Nanobody recognition of a Streptomyces anti-sigma factor antagonist

The target is an anti-sigma factor antagonist from Streptomyces, or possibly one domain of it. The binder is a 124-residue nanobody, numbered sequentially along its chain rather than by an antibody convention.

Target sequence: MRVPDPIAHRYDENGRVLIAPAGELDVSTVHLLRAALARCLHDDVRTIDIDLSAVTFCDCSGLGVLLSAWWRITAAGGTLRLHHPPPVLVRIIGITRSGFLLGDRPALALPVALGGVL

Starting nanobody: QVQLVESGGGLVQAGGSLRLSCAASERSLNIVAMGWFRQAPGKEREFVAAIMLAIDITDYADSVKGRFTISRDNNKNTISLQMNSLKPEDTAVYYCAAPEVSSDNFRPIPSTHWGQGTQVTVSS

A model of the two together, with the target as the first chain:
Amino acid sequence: MRVPDPIAHRYDENGRVLIAPAGELDVSTVHLLRAALARCLHDDVRTIDIDLSAVTFCDCSGLGVLLSAWWRITAAGGTLRLHHPPPVLVRIIGITRSGFLLGDRPALALPVALGGVL
Amino acid sequence: QVQLVESGGGLVQAGGSLRLSCAASERSLNIVAMGWFRQAPGKEREFVAAIMLAIDITDYADSVKGRFTISRDNNKNTISLQMNSLKPEDTAVYYCAAPEVSSDNFRPIPSTHWGQGTQVTVSS
């Protein structure tokens, strides 16, 4: 059984944030990701990268939060990109033609900072 | 170009309901989602709800979850926002939005269409 991991994030010198959820993104856990994104918006963060390499499952609730996060950030003039999506998410992104969510090539994936619990 | 037209706004007492509609002027297979944002006086525009059109995946802002429902009408070019249990803090201009992607290759940059907005006023 997977233990829900805290959402980790880190600010860099340019106001970029890396959010690295782990485990399952589903109806029981998406509130953690949503809260981390809301904090970013509150802190006027304009560049968000989401590293999905530790995500093992994502359902419709997870997908909805990712789309709405992209919209919220881009409406504020920022950017949001997904990195290392699991294969099922890549397939759905293809079906929905949402490739704009994917990062071109992250120049740098910043390490997760301990103590960033949300 | 695709134009979005909102309707259904108005004045309502707290606890009441309104139903907003947004119609796209033409069908476009390149519109991948539709949704609603709102802007209250003196505040920044905020996300309300979104729906991915291919598979009906939805999401909502926490402040409206459980009270608002986004859906597609039987007409594929129209979405609706059912707003129940309205509160004075829901007072805002509500904007329909729709990202459209080009048919180009990898990672097309979307261009978002915005409606003109419809006023919703909730009195106490």

The site is largely helical. On the target it includes a stretch from C60 to A75 that bears W70 and W71, a second from V90 to F100 that takes in the loop residue R97, and R34 on a further helix. All structures and effects on binding described here are computed, not measured. Each variant makes one edit to the best design so far, initially the starting nanobody.

1. D59Y is predicted to bind far more weakly than the starting design. The binder's D59, in CDR2, forms a salt bridge with target R34, hydrogen-bonds to S68 and lies against G64, V65 and S68. With tyrosine, the complex cannot be placed with confidence, so no new contacts can be described. The likely cost is that a large neutral ring replaces a compact carboxylate, which suits both the arginine and the serine.

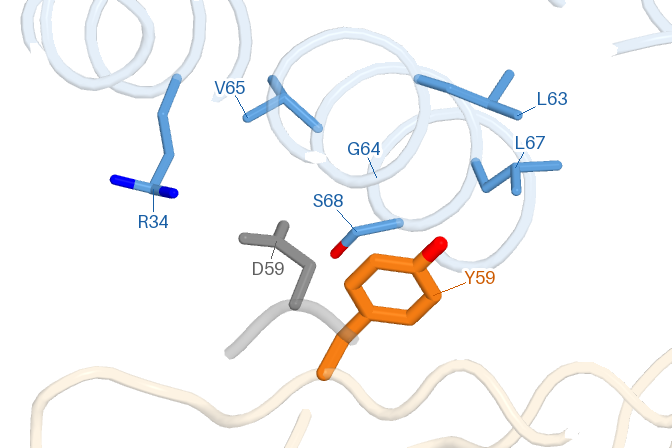
D59Y near target R34, G64, V65 and S68, with the old side chain in gray, the new one in orange and target residues in blue. Only one of the repeated predictions is pictured each time, with dashes for its possible hydrogen bonds; the discussion ignores those that don't recur across predictions.

2. Relative to the same design, D59W is predicted to strongly disfavor complex formation. Again no reliable arrangement emerges. Tryptophan cannot reproduce the salt bridge to target R34, and it needs much more room beside the helix at G64. Both aromatic edits remove charge and add bulk, so the two effects cannot be separated. D59 stays.

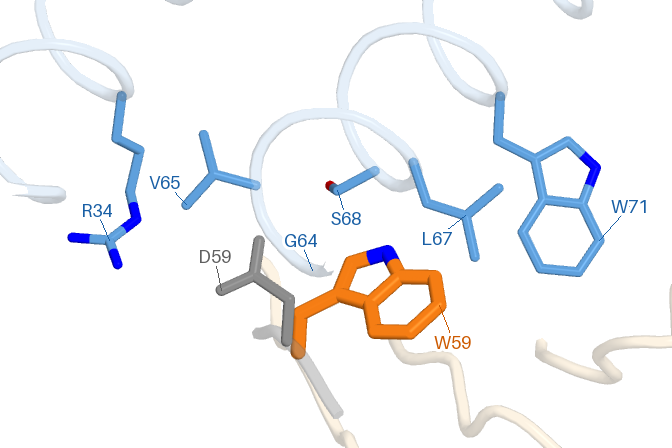
D59W with target R34, G64, V65 and S68.

3. Versus the starting design, P99L binds better in the prediction. The CDR3 proline rests against target W70 and W71, and leucine keeps both while also reaching F100. Elsewhere, binder T112 gains a hydrogen bond and close contact with W71, and binder V32 leaves F100. The longer, branched hydrocarbon plausibly fills this aromatic cluster more completely, although freeing the backbone from the proline ring may also contribute. P99L is carried forward.

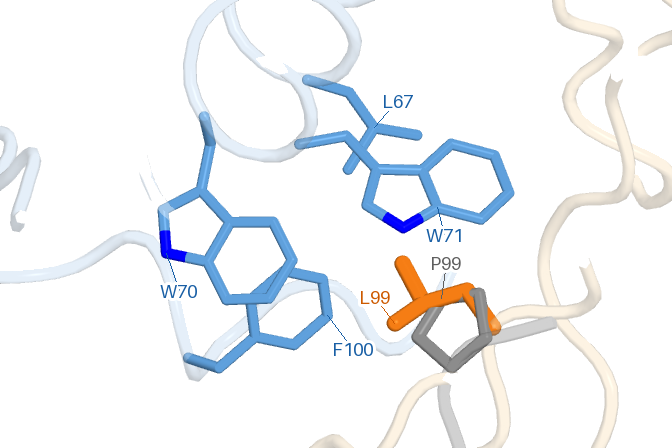
P99L with target L67, W70, W71 and F100.

4. The computed consequence of M52F is preserved binding. In the best design so far, this CDR2 methionine touches target L63, L67 and T96. Phenylalanine keeps L67 but trades the others for S68 and W71, while binder E44 comes near the like-charged target D44. One set of largely nonpolar contacts seems to substitute for another without net benefit, and M52 is retained.

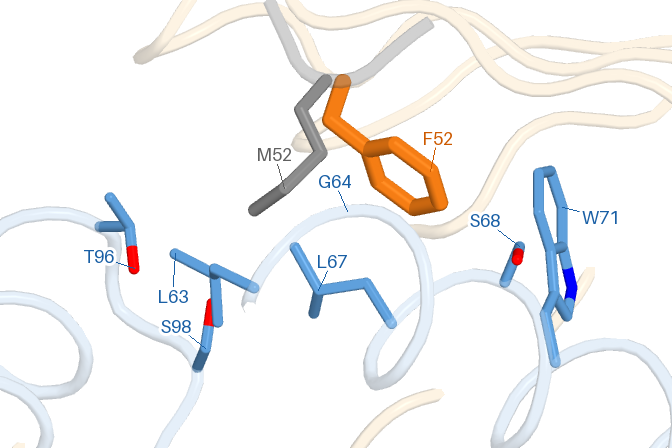
M52F with target L63, L67, S68, W71 and T96.

5. S102D is expected to strengthen binding. Neither serine nor aspartate at this CDR3 position makes a persistent contact with the target, so the effect appears to be indirect. Binder S103 gains a backbone hydrogen bond to target R97, and binder F106 settles against target V90 and L102, while binder A33 loses its contact with W71. Aspartate may favor a loop shape that presents these neighbors better, though the contacts do not show how. S102D joins P99L in the best design so far.

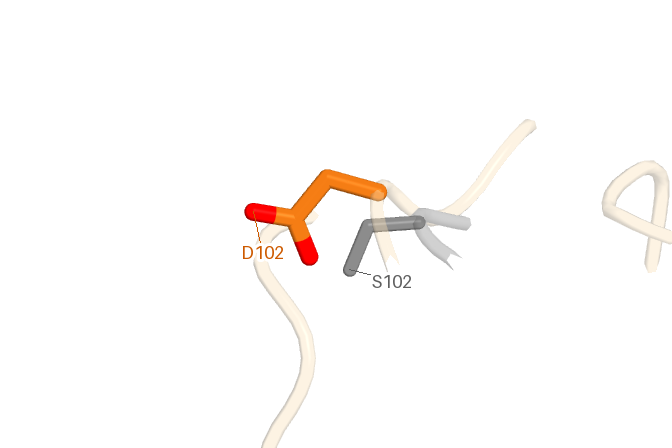
S102D, with no target residue close enough to be drawn.

6. V101T gives weaker predicted binding than the best design so far. Both side chains touch target F100 from CDR3, but threonine puts a hydroxyl in place of a methyl group, probably a poorer match for a phenyl ring. The binder also loses its contacts from F47 to S68 and from M52 to T96, along with the S103 hydrogen bond to R97. Renewed contacts from binder V32 to F100 and A33 to W71 apparently do not compensate. V101 stays.

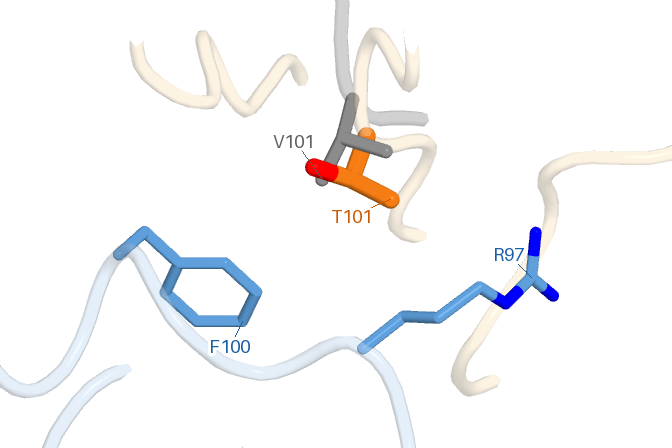
V101T with target R97 and F100.

7. Relative to the best design so far, A33T seems to leave predicted complex formation unaffected. The CDR1 alanine only grazes target L67 and W71, whereas threonine makes full contact with both. Binder R107 also meets target G99, but binder A54 parts from T96. There is evidently room for a slightly larger residue, yet added contact alone brings no gain, and the edit is not kept.

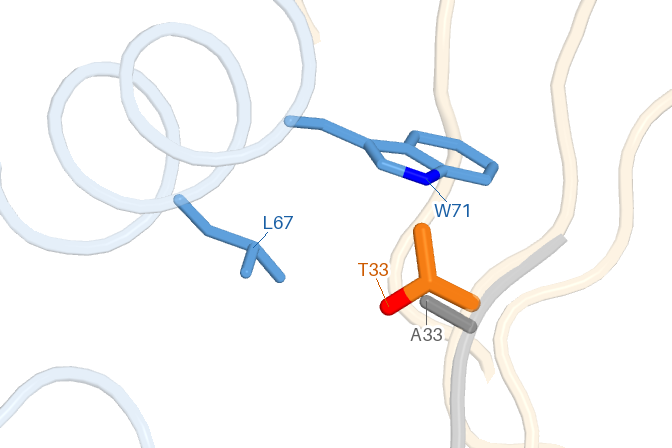
A33T with target L67 and W71.

8. Versus the best design so far, G35R is predicted to bind far worse. Binder G35, in CDR1, lies at the very limit of contact with target W71, and the arginine variant yields no trustworthy model of the complex. Glycine probably leaves space that the indole needs. A long, charged side chain could crowd that space or disturb the nanobody's own packing. G35 stays.

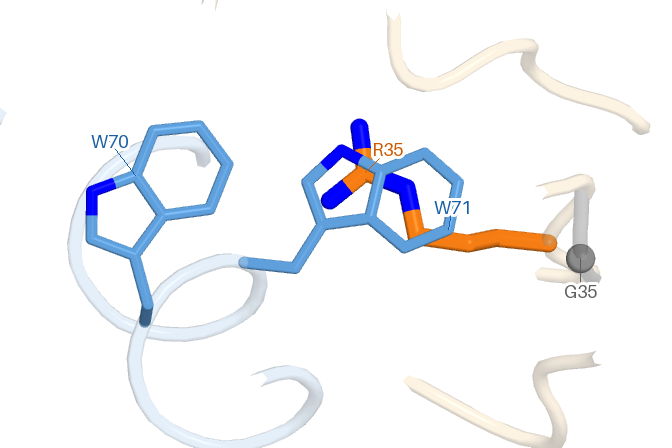
G35R, laid onto the earlier design's pose, with target W70 and W71.

9. The modelled consequence of I57S is weakened binding. The CDR2 isoleucine lies against target C60, while serine merely brushes C60 and G64. Farther away, binder S103 loses its hydrogen bond to R97 and binder F106 lets go of target V90 and L102, as binder A33 returns to W71. A small polar residue probably covers this nonpolar edge less well, although the link to the CDR3 changes is unclear. I57 stays.

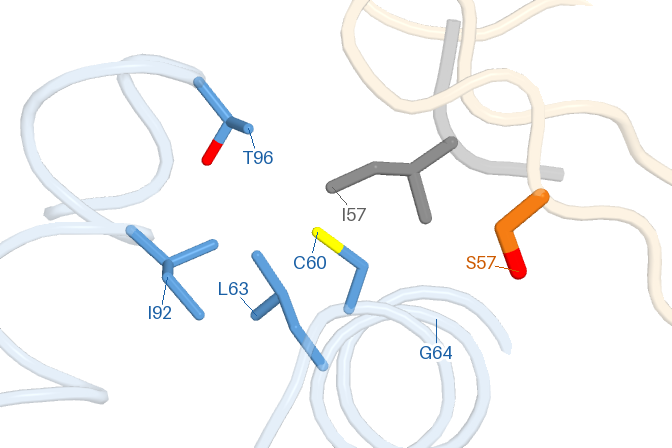
I57S with target C60, L63, G64 and T96.

10. P108F is expected to weaken binding. Proline and phenylalanine both contact target G99 from CDR3, so the larger ring finds no new partner. Meanwhile the binder loses the S103 hydrogen bond to R97 and the F106 contacts with target V90 and L102, and regains the contact from A33 to W71. Proline restricts backbone rotation and may help hold this loop in shape. It is retained.

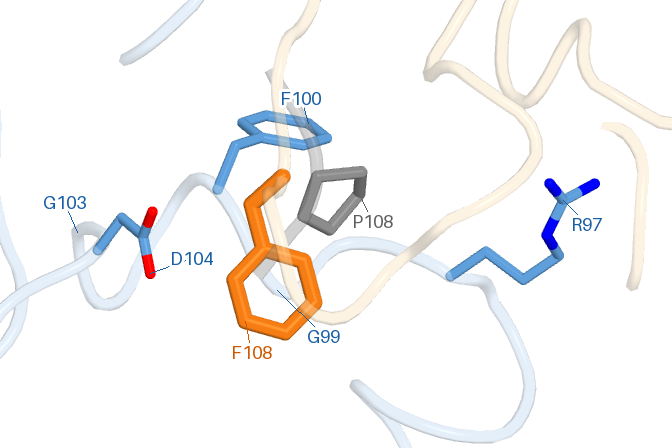
P108F with target R97, G99 and F100.

11. L29D and the best design so far are equivalent in predicted binding. This CDR1 position hydrogen-bonds to target R97 through the backbone, which either residue can supply. The only loss is a distant contact between binder F37 and target A75. The side chain seems to matter little here, since even a change from hydrocarbon to acid is tolerated. L29 is kept.

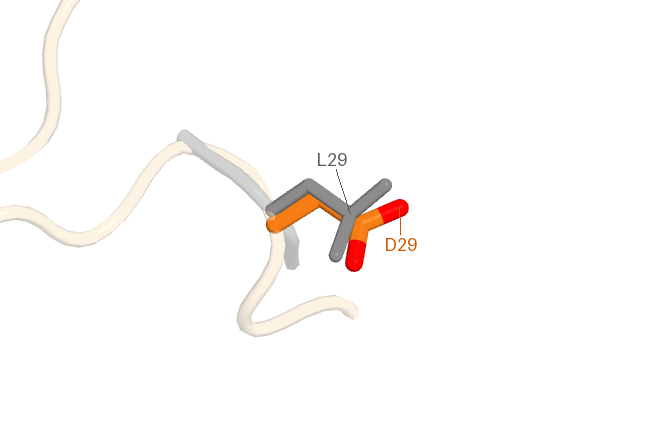
L29D, with no target residue close enough to be drawn.

12. Relative to the best design so far, A98L strongly disfavors complex formation in the prediction. Binder A98, near the base of CDR3, only skims target W71, and with leucine the binding geometry becomes too uncertain to describe. As at G35, slight contact need not mean spare room: the larger residue may obstruct W71 or displace the loop. A98 stays.

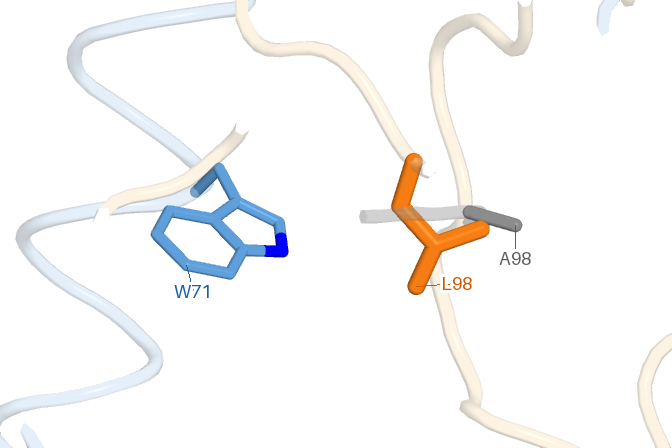
A98L with target W71.

13. Versus the best design so far, P110L is computed to bind far worse. Leucine touches the same target residues as the CDR3 proline, W70 and F100. Binder S103 and F106 again lose their hold on target R97, V90 and L102, while binder A33 regains W71. The same shifts accompany smaller setbacks, so they do not fully explain the size of this one. The proline ring may provide both a close fit and a backbone constraint, and the exchange that helps at position 99 does not transfer. P110 stays.

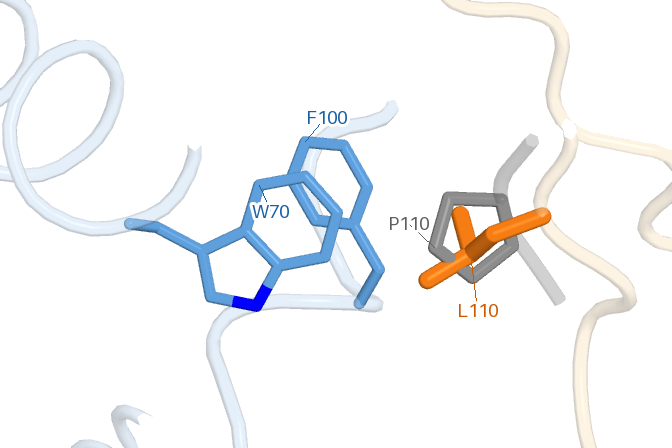
P110L with target W70 and F100.

14. The predicted consequence of D104L is preserved binding. The binder's D104, in CDR3, forms a salt bridge with target R97, whereas leucine simply rests against that arginine, and nothing else changes. Nonpolar contact may make up for the lost charge pair, or the pair may contribute little. The edit is not carried forward.

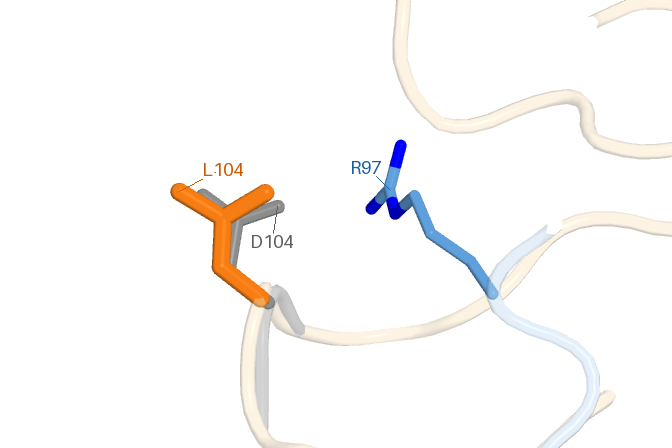
D104L with target R97.

15. P108N is expected to weaken binding. Asparagine replaces the proline's contact with target G99 by a hydrogen bond to that residue's backbone. Binder A33 returns to W71, but binder S103 loses its bond to R97 and F106 leaves V90. Since an aromatic and a polar replacement both fare worse, the proline's control of loop shape is the likelier explanation, and it remains.

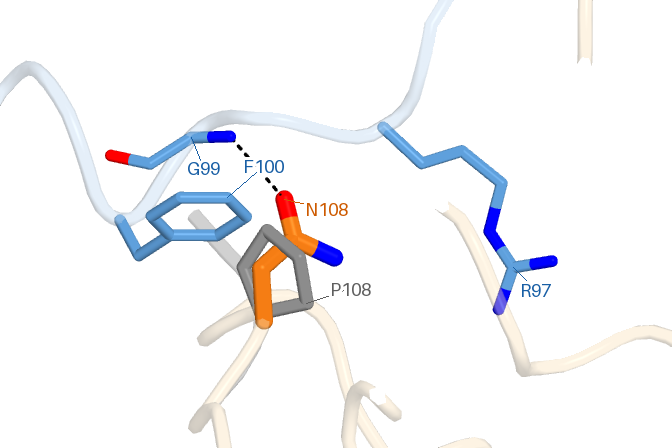
P108N with target R97, G99 and F100.

The best design overall carries P99L and S102D. Its interface is modelled with confidence, and it is predicted to bind far better than the starting nanobody.

Final nanobody: QVQLVESGGGLVQAGGSLRLSCAASERSLNIVAMGWFRQAPGKEREFVAAIMLAIDITDYADSVKGRFTISRDNNKNTISLQMNSLKPEDTAVYYCAALEVDSDNFRPIPSTHWGQGTQVTVSS

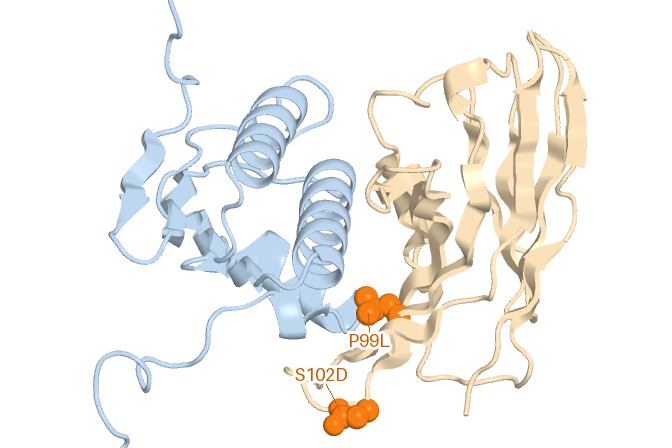
The whole final complex, with the target in pale blue, the binder in pale orange and the side chains that differ from the start as orange spheres.

The predictions favor a binder that meets the target's W70, W71 and F100 with well-fitted nonpolar side chains: leucine at 99, valine at 101 and proline at 110. Binder F37, F47 and A50, all untested, add contacts along the same helix as W71. In CDR2, the favored choices are aspartate at 59, facing target R34 and S68, a hydrophobic residue at 57 against C60, and methionine or phenylalanine at 52 against L67. Aspartate at 102 and proline at 108 appear to support a CDR3 shape that brings S103 to target R97 and F106 to target V90 and L102. Binder positions 29, 33 and 104 tolerate the replacements tried. The predictions argue against aromatic rings at 59, bulky residues at 35 and 98, small polar ones at 57 and 101, and replacing the prolines at 108 and 110.